The target was a DUF6924 domain-containing protein.

Target sequence: MTPLPKPGDLTSLVVRTDFTDDMAWNALKAAIEASDSDSATYVNDPAYARVTVQELVDIADSNTSTYLFLADATTMTEDQRPLLAVDLFGEASRTFRLPPRWYGEISANLCIANLDFADYADATDESGNFRGFGED

Starting minibinder sequence: SRRGREARKRRENLARSGFSDDLIDLINRFIAEKQDEFEAAGYKMTSPIYARFPVLVYKEVKRIKAQ

Backbone model:
Amino acid sequence: MTPLPKPGDLTSLVVRTDFTDDMAWNALKAAIEASDSDSATYVNDPAYARVTVQELVDIADSNTSTYLFLADATTMTEDQRPLLAVDLFGEASRTFRLPPRWYGEISANLCIANLDFADYADATDESGNFRGFGED
Amino acid sequence: SRRGREARKRRENLARSGFSDDLIDLINRFIAEKQDEFEAAGYKMTSPIYARFPVLVYKEVKRIKAQ
């Protein structure tokens, strides 16, 4: 397994794992940039095709991000393009889904550790999708 | 204290991610300043606004590092 690259300064990794649709990938990047420009380090390497969450956890080391985002088959095929956030630190392998419009806020909070991964993962709906911290 | 526990946990996370102690100290100070500002304005730190103000801290940290 190829080691994960270091994210650019004050960015989060967005790792592509589905390579069946380049148009979907480009649309995802546009949506992410619209949420917060220059906040992502994109990993578009076929070596990560179909990589599992556990495989990513296994190759993480002390110089790897404490979280990352996957653009997987669900991200590429569903209309809302839900990213998969993955915890690599607190509760390694824990996940939640988020639409790209939430990327900028979530990335900023996780990047400077203002909120923990669990704060978002605990706030998801029954489908595992983050829809905000509303008073539901 | 709750803020003290949060700041220590933040330091552990950020140190793992390779942040310097000086940058971690700066981040903790900015967050505390914003927490003070919102509490003084009457906002509860359990409300959704708590997640929004750190975007401002994050952008300020990026601005300082770009200098």

All structures and binding outcomes described here came from computation, and none was measured.

The first mutant carried R10→E in helix 1 of the binder, where arginine had rested against target A113 and hydrogen-bonded to its backbone. Grafting this edit onto the parent sequence, the best design so far, greatly loosened its predicted grip. No reliable pose emerged. Glutamate cannot donate that hydrogen bond, and its charge probably suited this acidic target poorly.

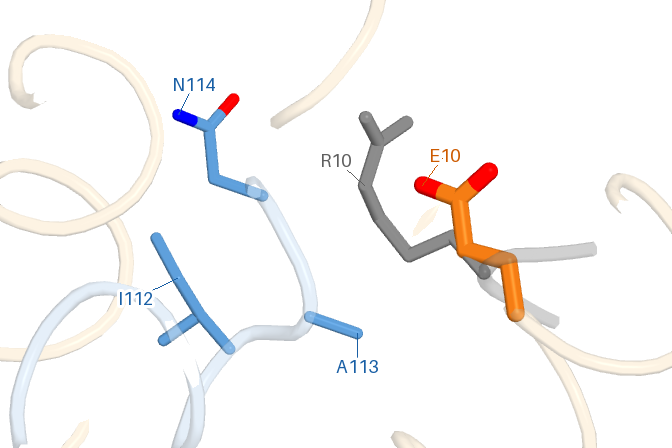
R10→E laid onto the parent pose, with the old side chain gray, the new one orange, and target I112, A113 and N114 blue. Here and below, any dashes link polar atoms that lie close in one sampled model; the text follows the consensus of the predictions, so the two can differ.

The edit I27→M replaced a helix 2 isoleucine that lay against target I112. The mutant was predicted to be a poorer binder than the parent sequence. Its placement was uncertain, but flexible methionine may have fitted this nonpolar contact less well than compact, branched isoleucine.

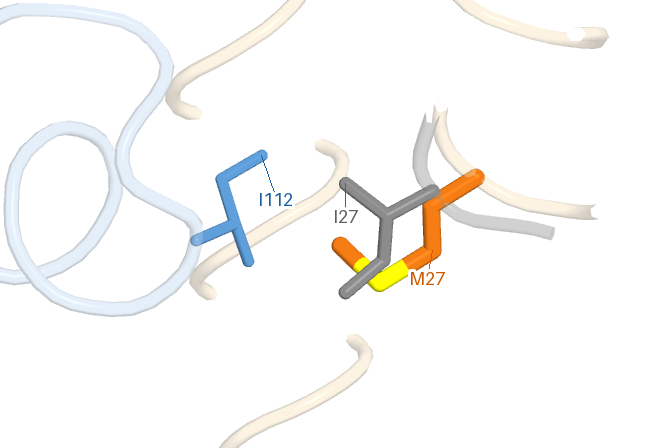
I27→M laid onto the parent pose, beside target I112.

In helix 1, R16→P replaced an arginine that touched target T66 and F89 and hydrogen-bonded to the backbone of D61. With proline in place, modelled binding was worse. The complex could not be placed with confidence. Proline lacks both arginine's reach and a backbone NH, so it plausibly sacrificed contacts and disturbed the helix.

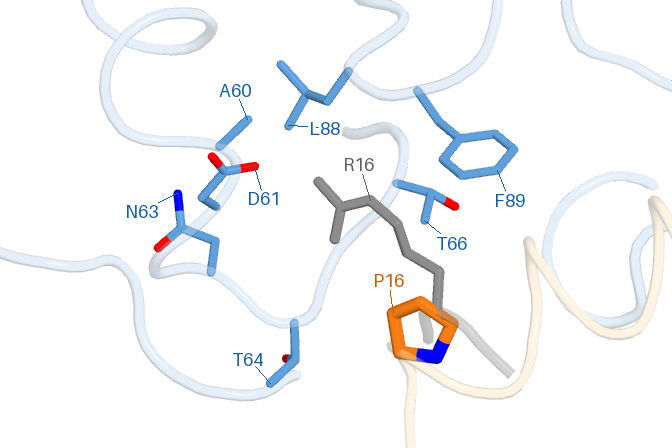
R16→P near target D61, T66 and F89.

In helix 3, R52→V changed an arginine that only grazed target E105. The edit impaired predicted binding. Valine made no lasting target contact, and binder N13 lost its packing against target T66. Weaker electrostatic attraction or valine's lower helix propensity may have contributed.

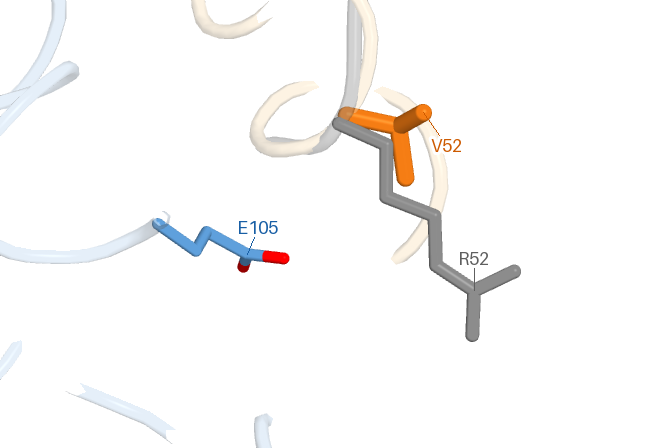
R52→V near target E105.

The edit I31→V shortened a helix 2 side chain that leaned on target N114. Computed target engagement fell relative to the parent sequence. There was no dependable pose to inspect, though the missing methyl group may have left the packing looser.

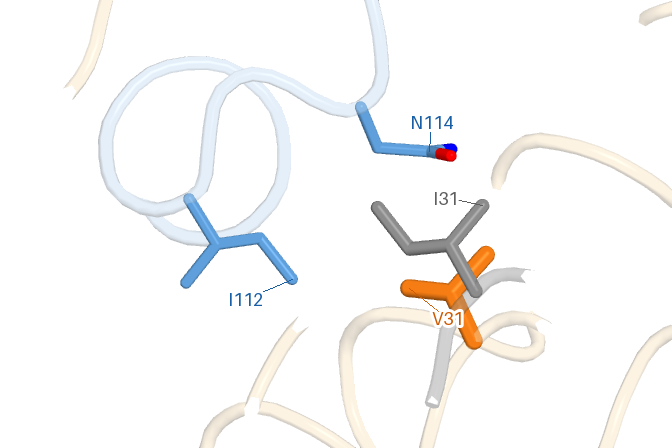
I31→V beside target I112 and N114.

Binder N13, in helix 1, hydrogen-bonded to target T66 and nestled among T66, F89 and A113. The N13→S mutant performed about like the parent sequence in the predictions and was not kept. Serine merely brushed target A113, suggesting that asparagine's contacts brought little net benefit.

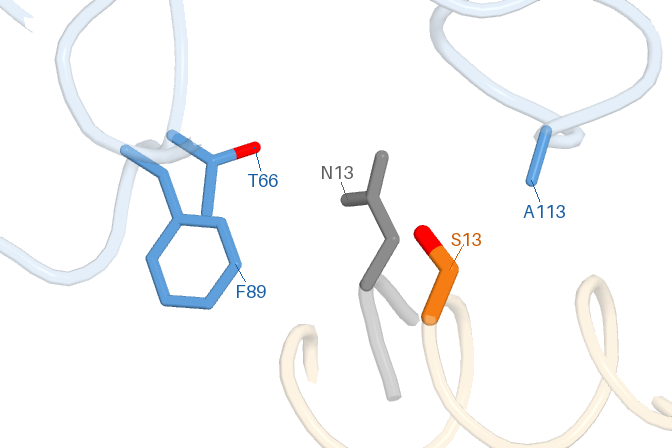
N13→S among target T66, F89 and A113.

The edit R10→L put a nonpolar residue in place of the arginine that touched target A113 and bonded to its backbone. This loosened the predicted grip sharply, and no trustworthy pose was found. Since neutral leucine fared badly too, charge reversal alone seemed insufficient to explain this position's sensitivity.

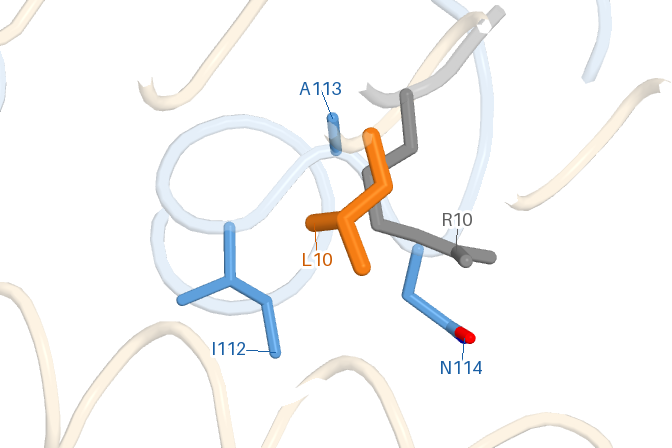
R10→L laid onto the parent pose, near target I112, A113 and N114.

In helix 3, S47→K replaced a serine with no persistent target contact. The mutant was predicted to be a better binder and became the parent sequence. Lysine lay against target L115 and F133 and formed a salt bridge with D119, probably profiting from both its length and its charge. Binder Y50 gained a backbone hydrogen bond to target N114, and binder P54 gained packing against target A108 and I112, while binder N13 and R16 let go of target T66.

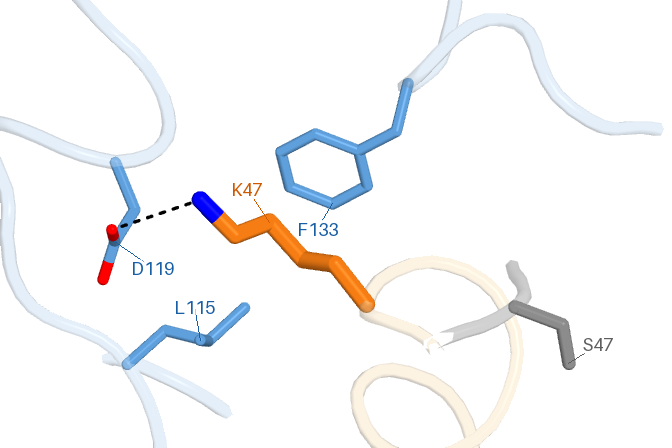
S47→K near target L115, D119 and F133, with the old binder laid onto the new pose.

The edit F30→L changed a helix 2 phenylalanine that did not steadily touch the target. With leucine in place, modelled binding was better, and the edit was carried forward. Leucine made no steady contact either, and binder V55 lost its packing against target E105, so the contacts did not explain the gain.

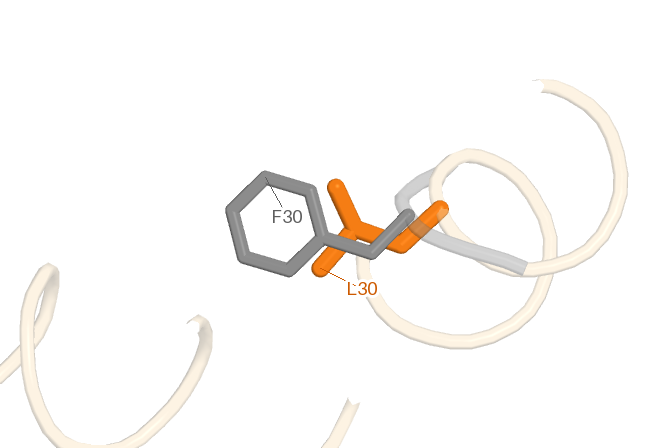
F30→L, with no target residue close enough to be drawn.

In helix 3, K59→R exchanged a lysine that by then formed a salt bridge with target D36. The edit impaired predicted binding. Arginine did not maintain the bridge, and binder Y58 switched its hydrogen bond from target D36 to the backbone of target L10. Side-chain shape apparently mattered even with the charge conserved.

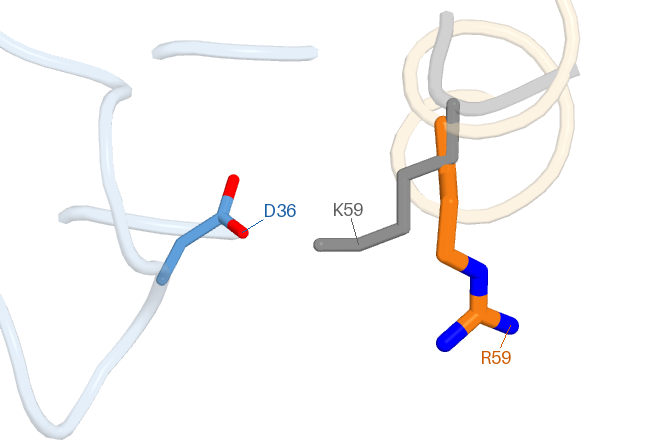
K59→R near target D36.

The edit F19→I altered a binder loop residue whose ring rested on target L10. Computed engagement was reduced. Isoleucine lost steady contact with the target, although binder R10 gained packing against target I112. The shorter side chain probably could not span the gap that the ring had filled.

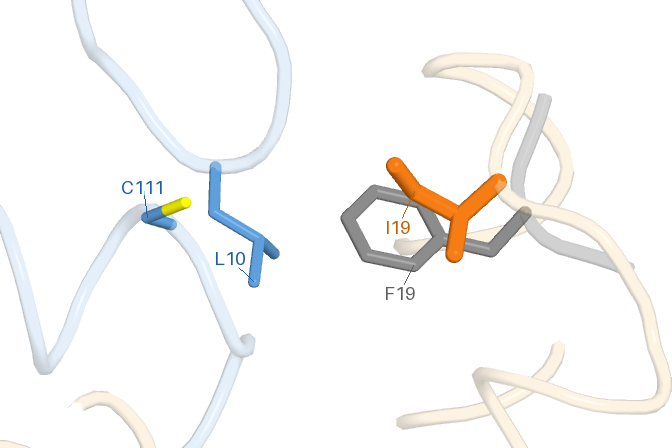
F19→I near target L10 and C111.

Binder K47 lay against target L115 and F133 and paired with D119. The K47→I mutant underperformed the parent sequence in the predictions. Isoleucine retained only the contact with target F133, suggesting that nonpolar bulk could not substitute for lysine's reach and charge.

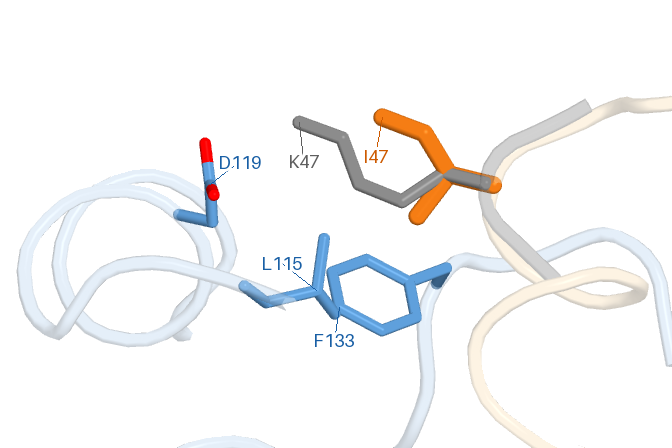
K47→I beside target L115, D119 and F133.

In helix 3, V61→R replaced a valine seated against target L10. Adding this edit to the parent sequence loosened its predicted grip. Arginine still touched target L10 and added a salt bridge to D9, but contacts around target I112 and A113 were reshuffled. Binder R10, N13 and I31 gained packing there, while binder L14 and V57 lost some and R10 lost its hydrogen bond to A113. That rearrangement may have outweighed the new bridge.

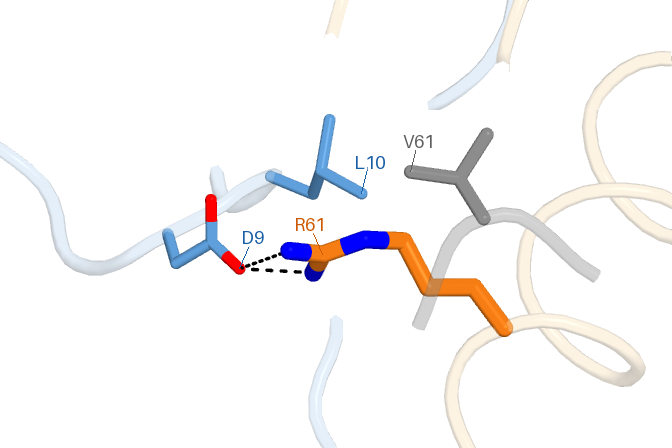
V61→R beside target D9 and L10.

The edit S17→M lengthened a helix 1 residue that just skimmed target T66. The mutant was predicted to be a better binder and became the parent sequence. Methionine reached target C111, plausibly burying more nonpolar surface. Binder Y50 gained packing and a hydrogen bond with target N114, although binder R10 lost its bond to the backbone of target A113.

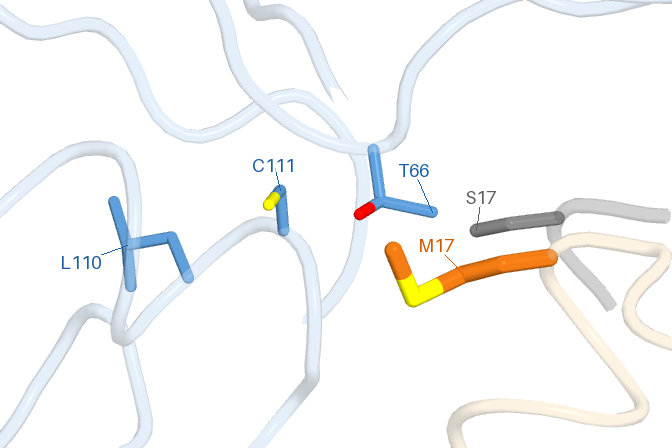
S17→M near target T66, L110 and C111.

In helix 3, P54→G removed a ring that pressed against target A108, N109, I112 and N114. With glycine in place, modelled binding was better, and the edit was kept. Glycine only brushed target N109, I112 and N114. Binder R10 regained its bond to the target A113 backbone, and binder N13 its contacts with target T66. Binder R10 and Y50 lost side-chain hydrogen bonds to target N114, and binder M17 left target C111. Removing the ring may have let the helices settle more comfortably on the target.

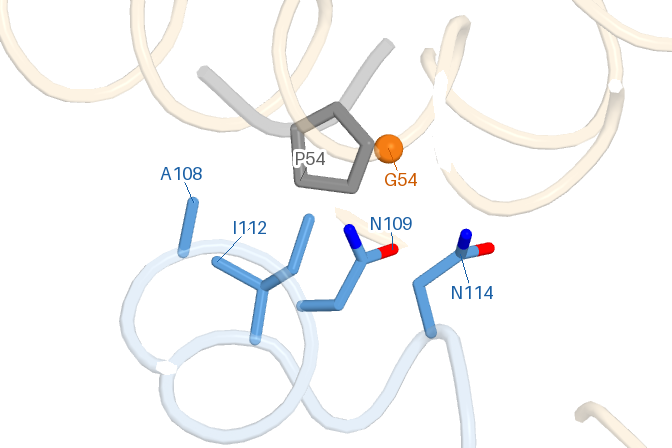
P54→G facing target A108, N109, I112 and N114.

The edit G54→L added a side chain where glycine lightly met target N109, I112 and N114. It severely impaired predicted binding. Leucine pressed on target N114, and binder N13 lost hold of target T66 and F89. New contacts from binder M17 and K62, to target C111 and the S37 backbone respectively, did not compensate. With glycine ahead of proline and far ahead of leucine, the site appeared to have little room.

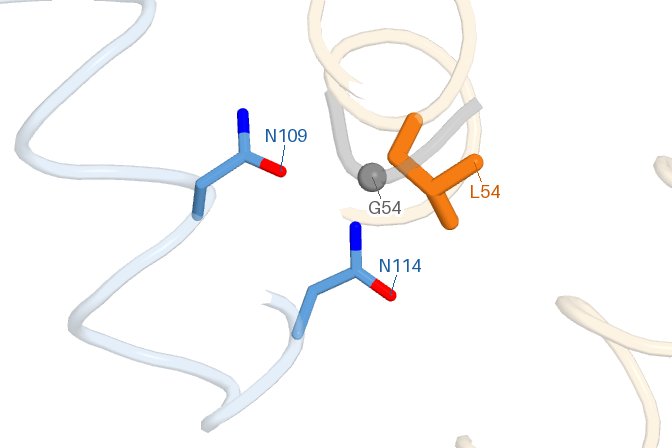
G54→L facing target N109 and N114.

The edit I49→T placed a polar residue at a helix 3 position with no sustained target contact. Computed engagement was comparable, and the parent sequence stayed unchanged. Threonine likewise found no steady partner, which may explain the tolerance, although binder R16 lost its salt bridge with target D61.

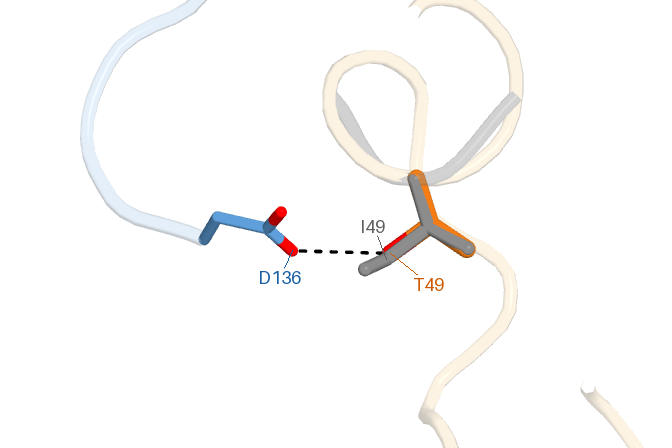
I49→T near target D136.

Binder Y50, in helix 3, hydrogen-bonded through its backbone to target N114. The Y50→I mutant was predicted to perform about like the parent sequence and was not kept. Isoleucine preserved that bond and touched target L115, while binder R16 lost its links to target A60 and D61. The ring seemed dispensable, as a backbone bond needs no particular side chain.

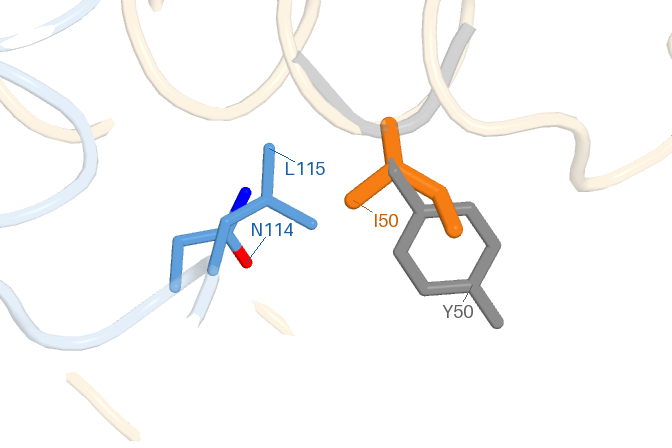
Y50→I beside target N114 and L115.

The edit R10→H substituted a shorter, mostly neutral side chain for the arginine that lay on target A113 and bonded to its backbone. The predicted grip became far looser. Histidine still touched target A113 but bonded to the I112 backbone instead. Binder N13 lost target T66 and F89, while binder M17 and K62 reached target C111 and the S37 backbone, respectively. Together with glutamate and leucine, this suggested a need for arginine's combination of length, charge and hydrogen-bond donors.

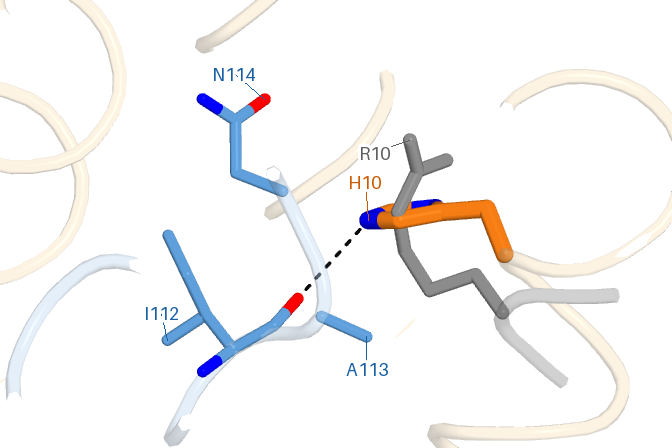
R10→H near target I112, A113 and N114.

The best design combined S17→M, F30→L, S47→K and P54→G. It was predicted to bind far better than the starting design, and its interface was modelled with confidence.

Final sequence: SRRGREARKRRENLARMGFSDDLIDLINRLIAEKQDEFEAAGYKMTKPIYARFGVLVYKEVKRIKAQ

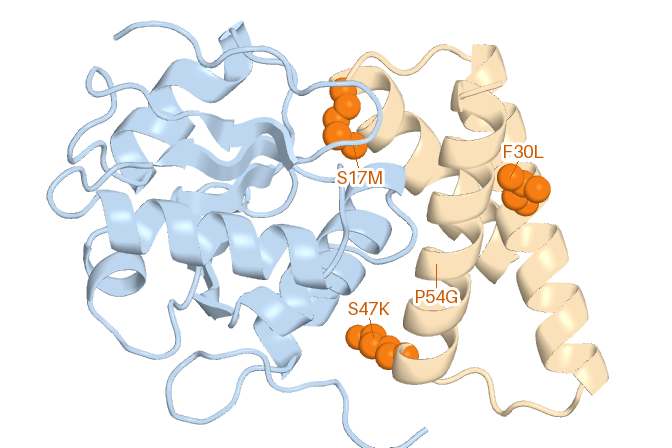
The final complex, with the target pale blue, the binder pale orange, and side chains that differ from the start as orange spheres.

Overall, the predictions favored a binder that surrounded target I112, A113 and N114 with closely fitted side chains: arginine at binder position 10, isoleucines at 27 and 31, and glycine at 54 to leave room. Around target L10, they preferred binder F19 and V61, alongside the untested Y58. Near target T66, they favored a long, nonpolar methionine at binder position 17, which touched target T66 and Y67 in the final model. Positive side chains were preferred where they reached target acids, with binder R16 near D61, K47 near D119 and, in an earlier model, K59 near D36. Binder L30 and R52 were favored despite little direct contact, while positions 13, 49 and 50 tolerated the edits tried. The predictions argued against replacing binder R10, adding bulk at 54, putting proline at 16, or trading the compact valine at 61 for arginine, even with the salt bridge it brought.